The target is a bacterial CN hydrolase domain-containing protein.

Target sequence: MRIACIQMDIIPGAVQFNLNRSIEFMDSIMDKKPDIICLPELFTTGYCLVEAKELAEPIPGHTTHLLSQKSREMGCFLIGGSILEQGDNSIYNTAVIFDRAGRIRAKYRKMHLFAPFDEPKYLTPGDRTIIVETEWGKVSVVICYDLRFPELFTELFATGVKIVFVVAEFPHPRLTDWKTLLMARAMDNRIYVIGVNRVGKDEKSSFFGHTLIVSPSGEIIDEMGEEEGVLMVDVDLDQVAKFL

Starting nanobody, numbered sequentially along the chain: EVQLVESGGGVVQPGRSLRLSCAASGFTFSDAIMHWVRQAPGKGLEWIGNILIGGNTYYNPSLKSLVTISRDDSTNTLYLQMNSLRAEDTAIYYCARKRRGGGDGLPFREFFDYWGKGTLVTVSS

In silico complex, binder last:
């Protein structure tokens, strides 16, 4: 299984520009034939929560339509980071998983909202985890602040999940927290945990990247620095039993 | 009805500055995310920058040092200040309003629900 994680800067409110940048990153690795690609949290908007009503999209909608087409073109699974989702009467921070045919397999609404970024003021929390069956096993996604809640990972492990993606806009000065928590979640649950973070800054925060993959033993297999780029790793999910 | 009217284009010499205006009507301007976009001859659309409802501005990294976006909510006017103009800045310049919620995977130009007619800027060397 070949995993590609996109670590990118995000221009607040510039949805089409950010989408185009994500497409450029995906095009740059098409010849590497990734099996699954992952984008960071709120990769189209950033934390523009004052503007949430103007920026939120239905799912399916504009962004998910473009990502669906891209997933099909590349013939891979796509974890489309997260976006601001317009629900019936609420706005959510929502991750979407696409299969190789571009079909939406699941959407996950962030369960633990981050008060320092005013998320609870503008957004509604989700109420459940999700699981996607793949030819490599069960995979899942959680979002940023969810990382601090070990019970989510325990629940996912109990359902037979082998790999959890954590899509994030995880800010300075929390680099030690980022790495320590990712290692702990992987080791305690004996699963792969992949953190996919943005870089750059907005008006309130600066983001350190450090997109990384942790083995079921809690070892960091590979890690990026603070630059934009793509982390590419080959893993064998059939070998997870070696770490139990 | 929503209208966006750009003005201030024309022929300018390289190295000069130019200020474009966009007069908005038919909607609550202060509640809108506004953008500037340009199209050089024979090229696709290039995003210049935005101004958010809270007043923060963000720019295409390739243009960041050359342009400044501002708005005057009392006159419903959007501005683009361009400095140190070069021949490659020759383009039709558009103001555009962010489309609220899209459903169907629309092209880049469909990301905006209303466009101005554009104003031509020609930088002659």

Every structure and binding outcome here is a prediction, with no experimental measurement behind it.

The nanobody's Asp31, in CDR1, only grazes target Glu54. Claim: the Asp31His candidate and the starting design are predicted to bind about equally. True or false?

Result: True, and the starting design remains the running best. His31 finds no lasting contact, which suggests a peripheral position. Elsewhere, binder Phe111 gains contact with target Leu19, while binder Lys98 loses its hydrogen bond to the target's Glu54 backbone.

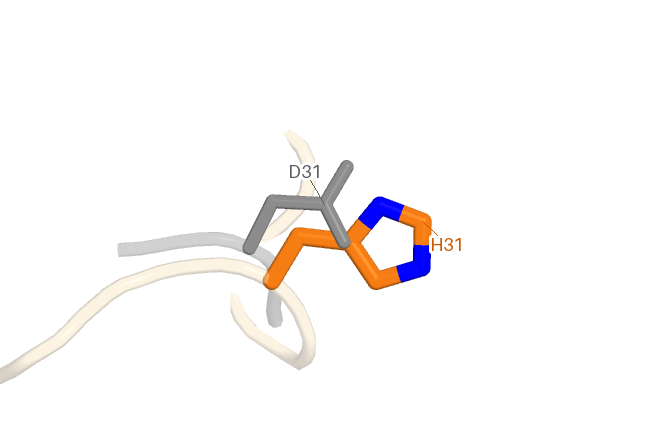
Asp31His, with no target residue near enough to draw; close-ups show old side chains in gray, new ones in orange and target residues in blue. Each close-up shows one of several predicted models, with close polar atoms joined by dashes; the text follows the consensus of the predictions, so the two can differ.

Binder Ile53 rests against target Glu51 and hydrogen-bonds to it through its backbone, while the backbone of binder Leu106 bonds to target His62. True or false: Ile53Asn with Leu106Tyr strengthens predicted binding?

Result: False; predicted binding gets far weaker. No reliable bound structure emerges, so contacts cannot tell us which swap is responsible.

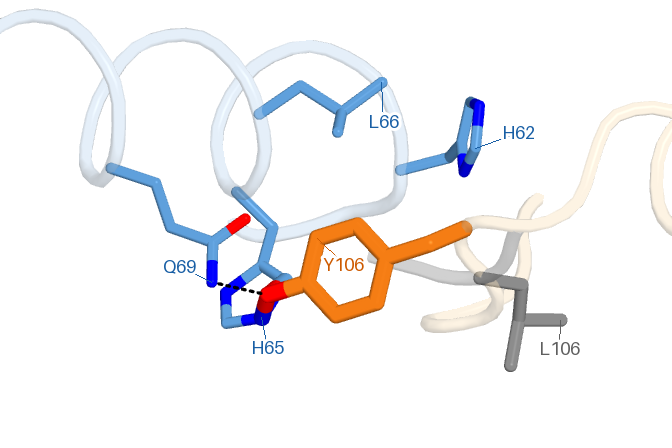
Leu106Tyr beside target His62, His65, Leu66 and Gln69.

Pro107, in the binder's CDR3, just brushes target His62. If we make Pro107Asp, do we lose predicted affinity?

Result: No, we are predicted to gain it, and Asp107 joins the running best. It has no steady partner on the target, and binder Lys98 loses its bond to the target's Glu54 backbone, so the contacts don't explain the gain. Removing proline's rigid ring may let the loop settle differently.

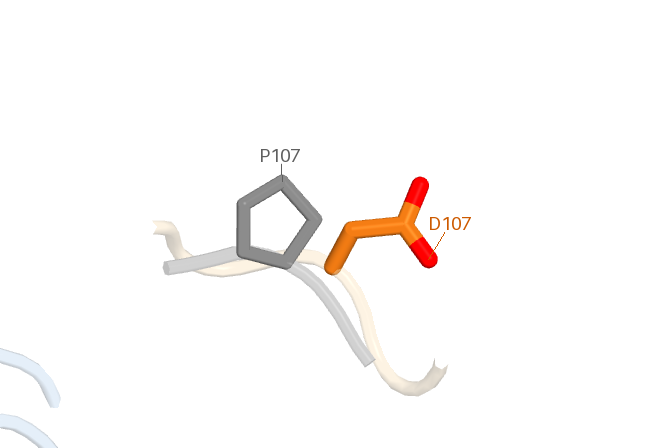
Pro107Asp, with no target residue near enough to draw.

Binder Arg100 forms a salt bridge with target Glu54, and binder Phe108 leans on target Gln16. Claim: the candidate with Arg100Asn and Phe108Asn is predicted to bind about as well as the running best. True or false?

Result: True, and neither swap is kept. Asn100 makes a backbone-to-backbone hydrogen bond with target Glu54, Asn108 has no steady contact, and binder Gly105 loses its bond to target His62. Binder Arg97 now salt-bridges Glu54, which may offset the losses.

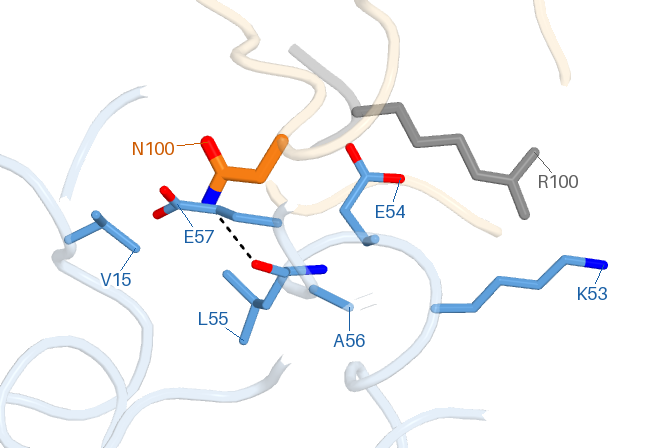
Arg100Asn beside target Val15 and the stretch from Lys53 to Glu57.

Leu52, in the binder's CDR2, lies against target Glu51, as binder Phe108 does against target Gln16. True or false: Leu52Gly with Phe108Ser strengthens predicted binding?

Result: False; computed binding is much weaker, with no dependable placement on the target. Both swaps strip away nonpolar bulk. Since position 108 tolerates asparagine in the previous candidate, suspicion falls more on Leu52Gly, though it is not tested alone.

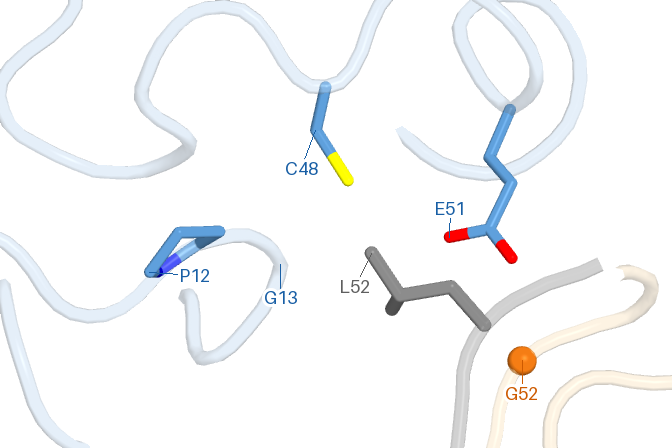
Leu52Gly beside target Pro12, Gly13, Cys48 and Glu51.

Binder His35 hardly reaches target Gly13, and binder Asn56 sits against target Glu203. If we make His35Tyr and Asn56Lys, do we lose predicted affinity?

Result: Yes, predicted affinity falls sharply, and the complex has no convincing arrangement. Lysine near a glutamate sounds attractive, but either larger side chain could crowd the interface.

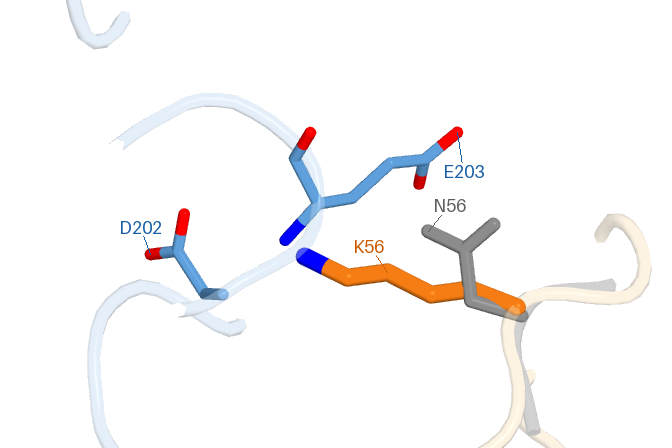
Asn56Lys beside target Asp202 and Glu203.

The binder's Arg99 makes only glancing contact with target Glu54. Claim: the Arg99Leu candidate and the running best are predicted to bind about equally. True or false?

Result: True, so the running best stands. Leu99 skims Glu54 just as lightly, suggesting that the positive charge here contributes little.

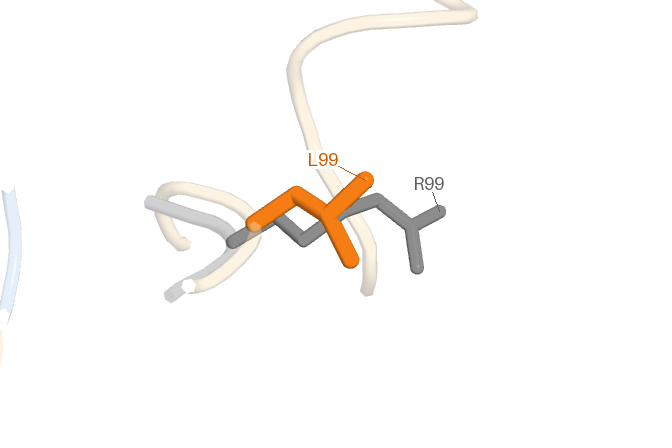
Arg99Leu, with no target residue near enough to draw.

In the binder's CDR3, Phe108 touches target Gln16, while Phe111 nestles among target Val15, Gln16, Leu19 and His62. True or false: Phe108Met with Phe111Asn strengthens predicted binding?

Result: True, modelled binding improves, and both swaps carry forward. Met108 keeps the Gln16 contact, while Asn111 hydrogen-bonds to Gln16 and His62 and rests against the histidine. A small amide may suit these polar partners better than a phenyl ring, although the gain belongs to the pair.

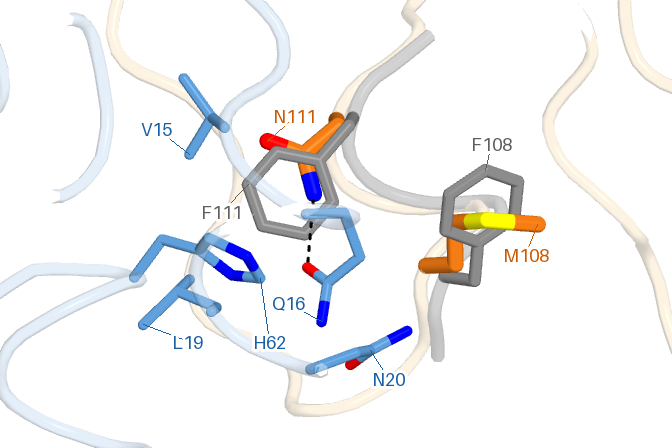
Phe111Asn and Phe108Met beside target Val15, Gln16, Leu19, Asn20 and His62.

Tyr58, in the binder's CDR2, lies against target Ile11, Pro12 and Glu203, and hydrogen-bonds to that glutamate. If we make Tyr58Asn, do we lose predicted affinity?

Result: No, predicted affinity is roughly kept, and tyrosine stays. Asn58 still touches Ile11 and Pro12, trading Glu203 for a hydrogen bond to the Pro12 backbone. One polar contact plausibly substitutes for the other.

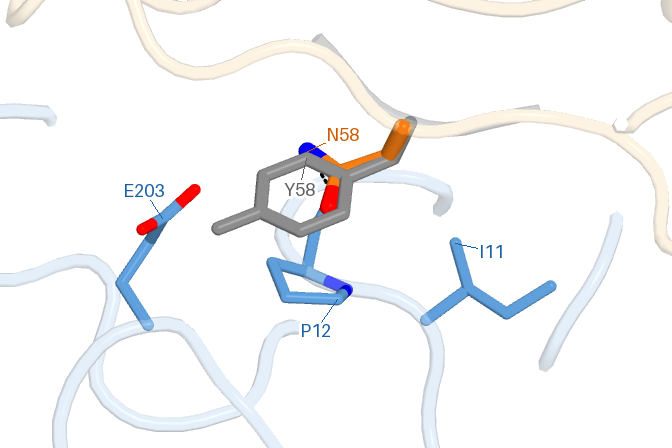
Tyr58Asn beside target Ile11, Pro12 and Glu203.

Histidine puts a smaller ring where binder Tyr58 meets target Ile11, Pro12 and Glu203. Claim: the Tyr58His candidate and the running best are predicted to bind about equally. True or false?

Result: True, and the running best is unchanged. His58 preserves the contacts with Ile11 and Pro12 and the hydrogen bond to Glu203, apparently covering tyrosine's main jobs.

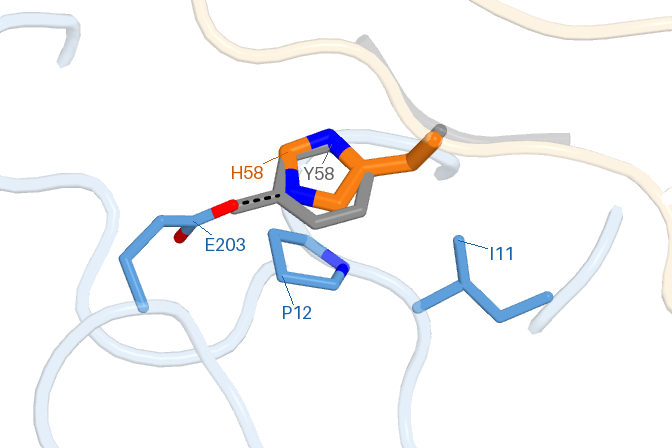
Tyr58His beside target Ile11, Pro12 and Glu203.

Binder Asn50 hydrogen-bonds to the backbone of target Pro12, and binder Leu106 now rests on target Leu66. True or false: Asn50Asp with Leu106Phe strengthens predicted binding?

Result: False; binding is expected to be far weaker, and no trustworthy complex emerges. Proline's backbone carbonyl needs a hydrogen-bond donor, which asparagine has and charged aspartate lacks. That is a plausible cause, but the bulkier Phe106 could also contribute.

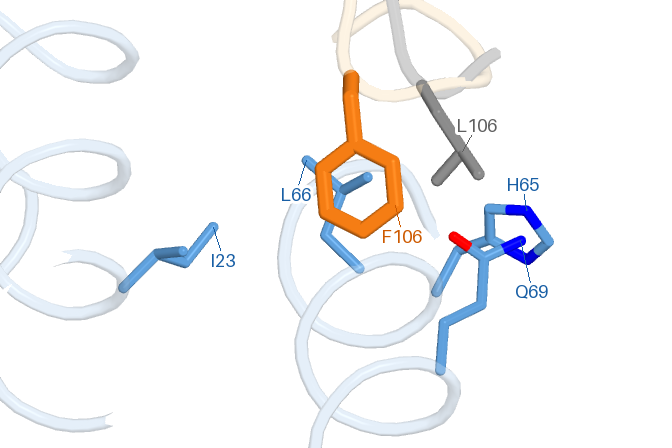
Leu106Phe beside target Ile23, His65, Leu66 and Gln69.

Binder Arg100 still salt-bridges target Glu54, and binder Met108 touches target Gln16. If we make Arg100Glu and Met108Phe, do we lose predicted affinity?

Result: Yes, computed affinity drops steeply. Glu100 puts a negative charge beside the target's negative Glu54, while Phe108 keeps the Gln16 contact and binder Ile53 gains one with Glu54. Repulsion is the likeliest explanation, and it fits the earlier tolerance of neutral asparagine at 100, though the swaps are not separated.

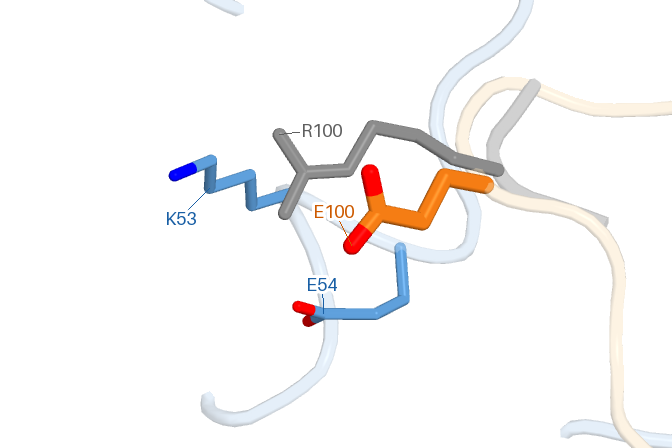
Arg100Glu beside target Lys53 and Glu54.

Binder Gly101 shares a backbone-to-backbone hydrogen bond with target Glu54, and binder Leu106 contacts target Leu66. Claim: the candidate with Gly101Leu and Leu106Lys is predicted to bind about as well as the running best. True or false?

Result: False; it is predicted to bind worse. Leu101 loses the bond and only skims target Ala56, Glu57 and Pro58, and Lys106 has no steady partner, although binder Lys98 picks up target Val15. The loop may need glycine's compactness, leucine's nonpolar contact, or both.

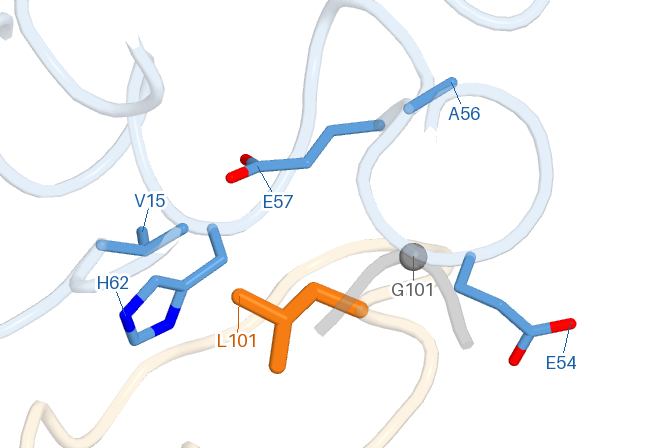
Gly101Leu beside target Val15, Glu54, Ala56, Glu57 and His62.

Binder Tyr59 lightly brushes target Ile11, and binder Arg109 has no lasting target contact. True or false: Tyr59Arg with Arg109Tyr strengthens predicted binding?

Result: True, predicted binding improves, and this becomes the running best. Arg59 remains marginal, while Tyr109 lies against target Gln16 and hydrogen-bonds to it. Binder Met108 extends to target Leu19 and Asn20, and binder Asn111 gives up its Gln16 bond but touches target Val15. A closer fit around this helix probably helps, though neither swap is tested alone.

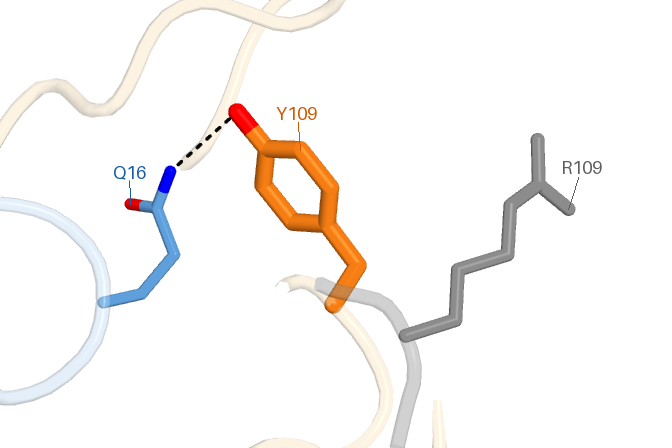
Arg109Tyr beside target Gln16.

Binder Tyr58 rests on target Ile11, Pro12 and Glu203, and binder Gly103 bonds backbone to backbone with target His62. If we make Tyr58Lys and Gly103Arg, do we lose predicted affinity?

Result: Yes, predicted affinity falls a long way, leaving no reliable structure to inspect. Lysine may fit poorly where asparagine and histidine are tolerated, or arginine may distort the glycine-rich loop.

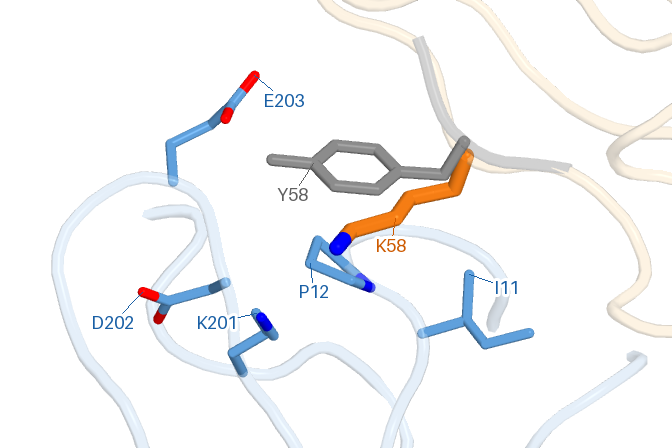
Tyr58Lys, overlaid on the earlier design's pose, beside target Ile11, Pro12, Lys201, Asp202 and Glu203.

The overall best carries Tyr59Arg, Pro107Asp, Phe108Met, Arg109Tyr and Phe111Asn. It is predicted to bind far better than the start, with a confidently modelled interface.

Final sequence: EVQLVESGGGVVQPGRSLRLSCAASGFTFSDAIMHWVRQAPGKGLEWIGNILIGGNTYRNPSLKSLVTISRDDSTNTLYLQMNSLRAEDTAIYYCARKRRGGGDGLDMYENFDYWGKGTLVTVSS

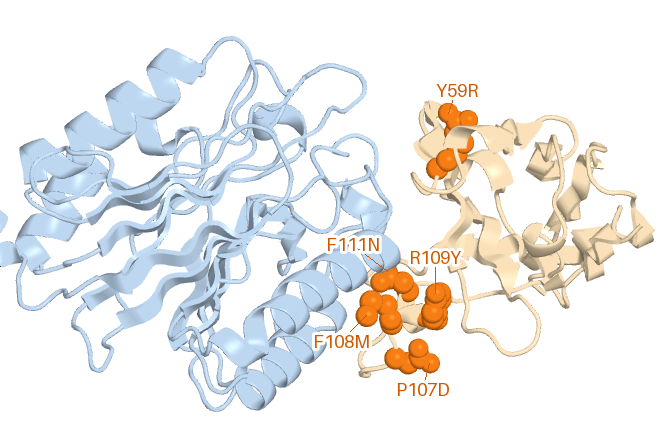
The final complex, with the target pale blue, the binder pale orange and side chains changed from the start as orange spheres.

So what does this target want? The predictions favor a CDR3 that combines packing with hydrogen bonds around target Gln16 and His62: flexible methionine at 108, tyrosine at 109 and a small amide at 111, with aspartate preferred to proline at 107. They also favor keeping binder Arg100 opposite target Glu54, glycines at 101 and 103 for backbone bonds, and leucine at 106 against target Leu66.

Outside that loop, the favored design keeps binder Trp47 and Pro61 on the target's nonpolar Ile11 and Phe17, and binder Ile33, Leu52 and Ile53 around target Glu51. It has a donor at 50 for the target's Pro12 backbone, and at 58 a neutral side chain that can pack and hydrogen-bond.

The predictions argue against a negative charge facing target Glu54, losing the donor at 50, removing the side chain at 52, enlarging 35 and 56 together, or replacing the binder's Gly101, Gly103 or Leu106. Each of these warnings comes from paired swaps, so the blame on any single position remains an inference.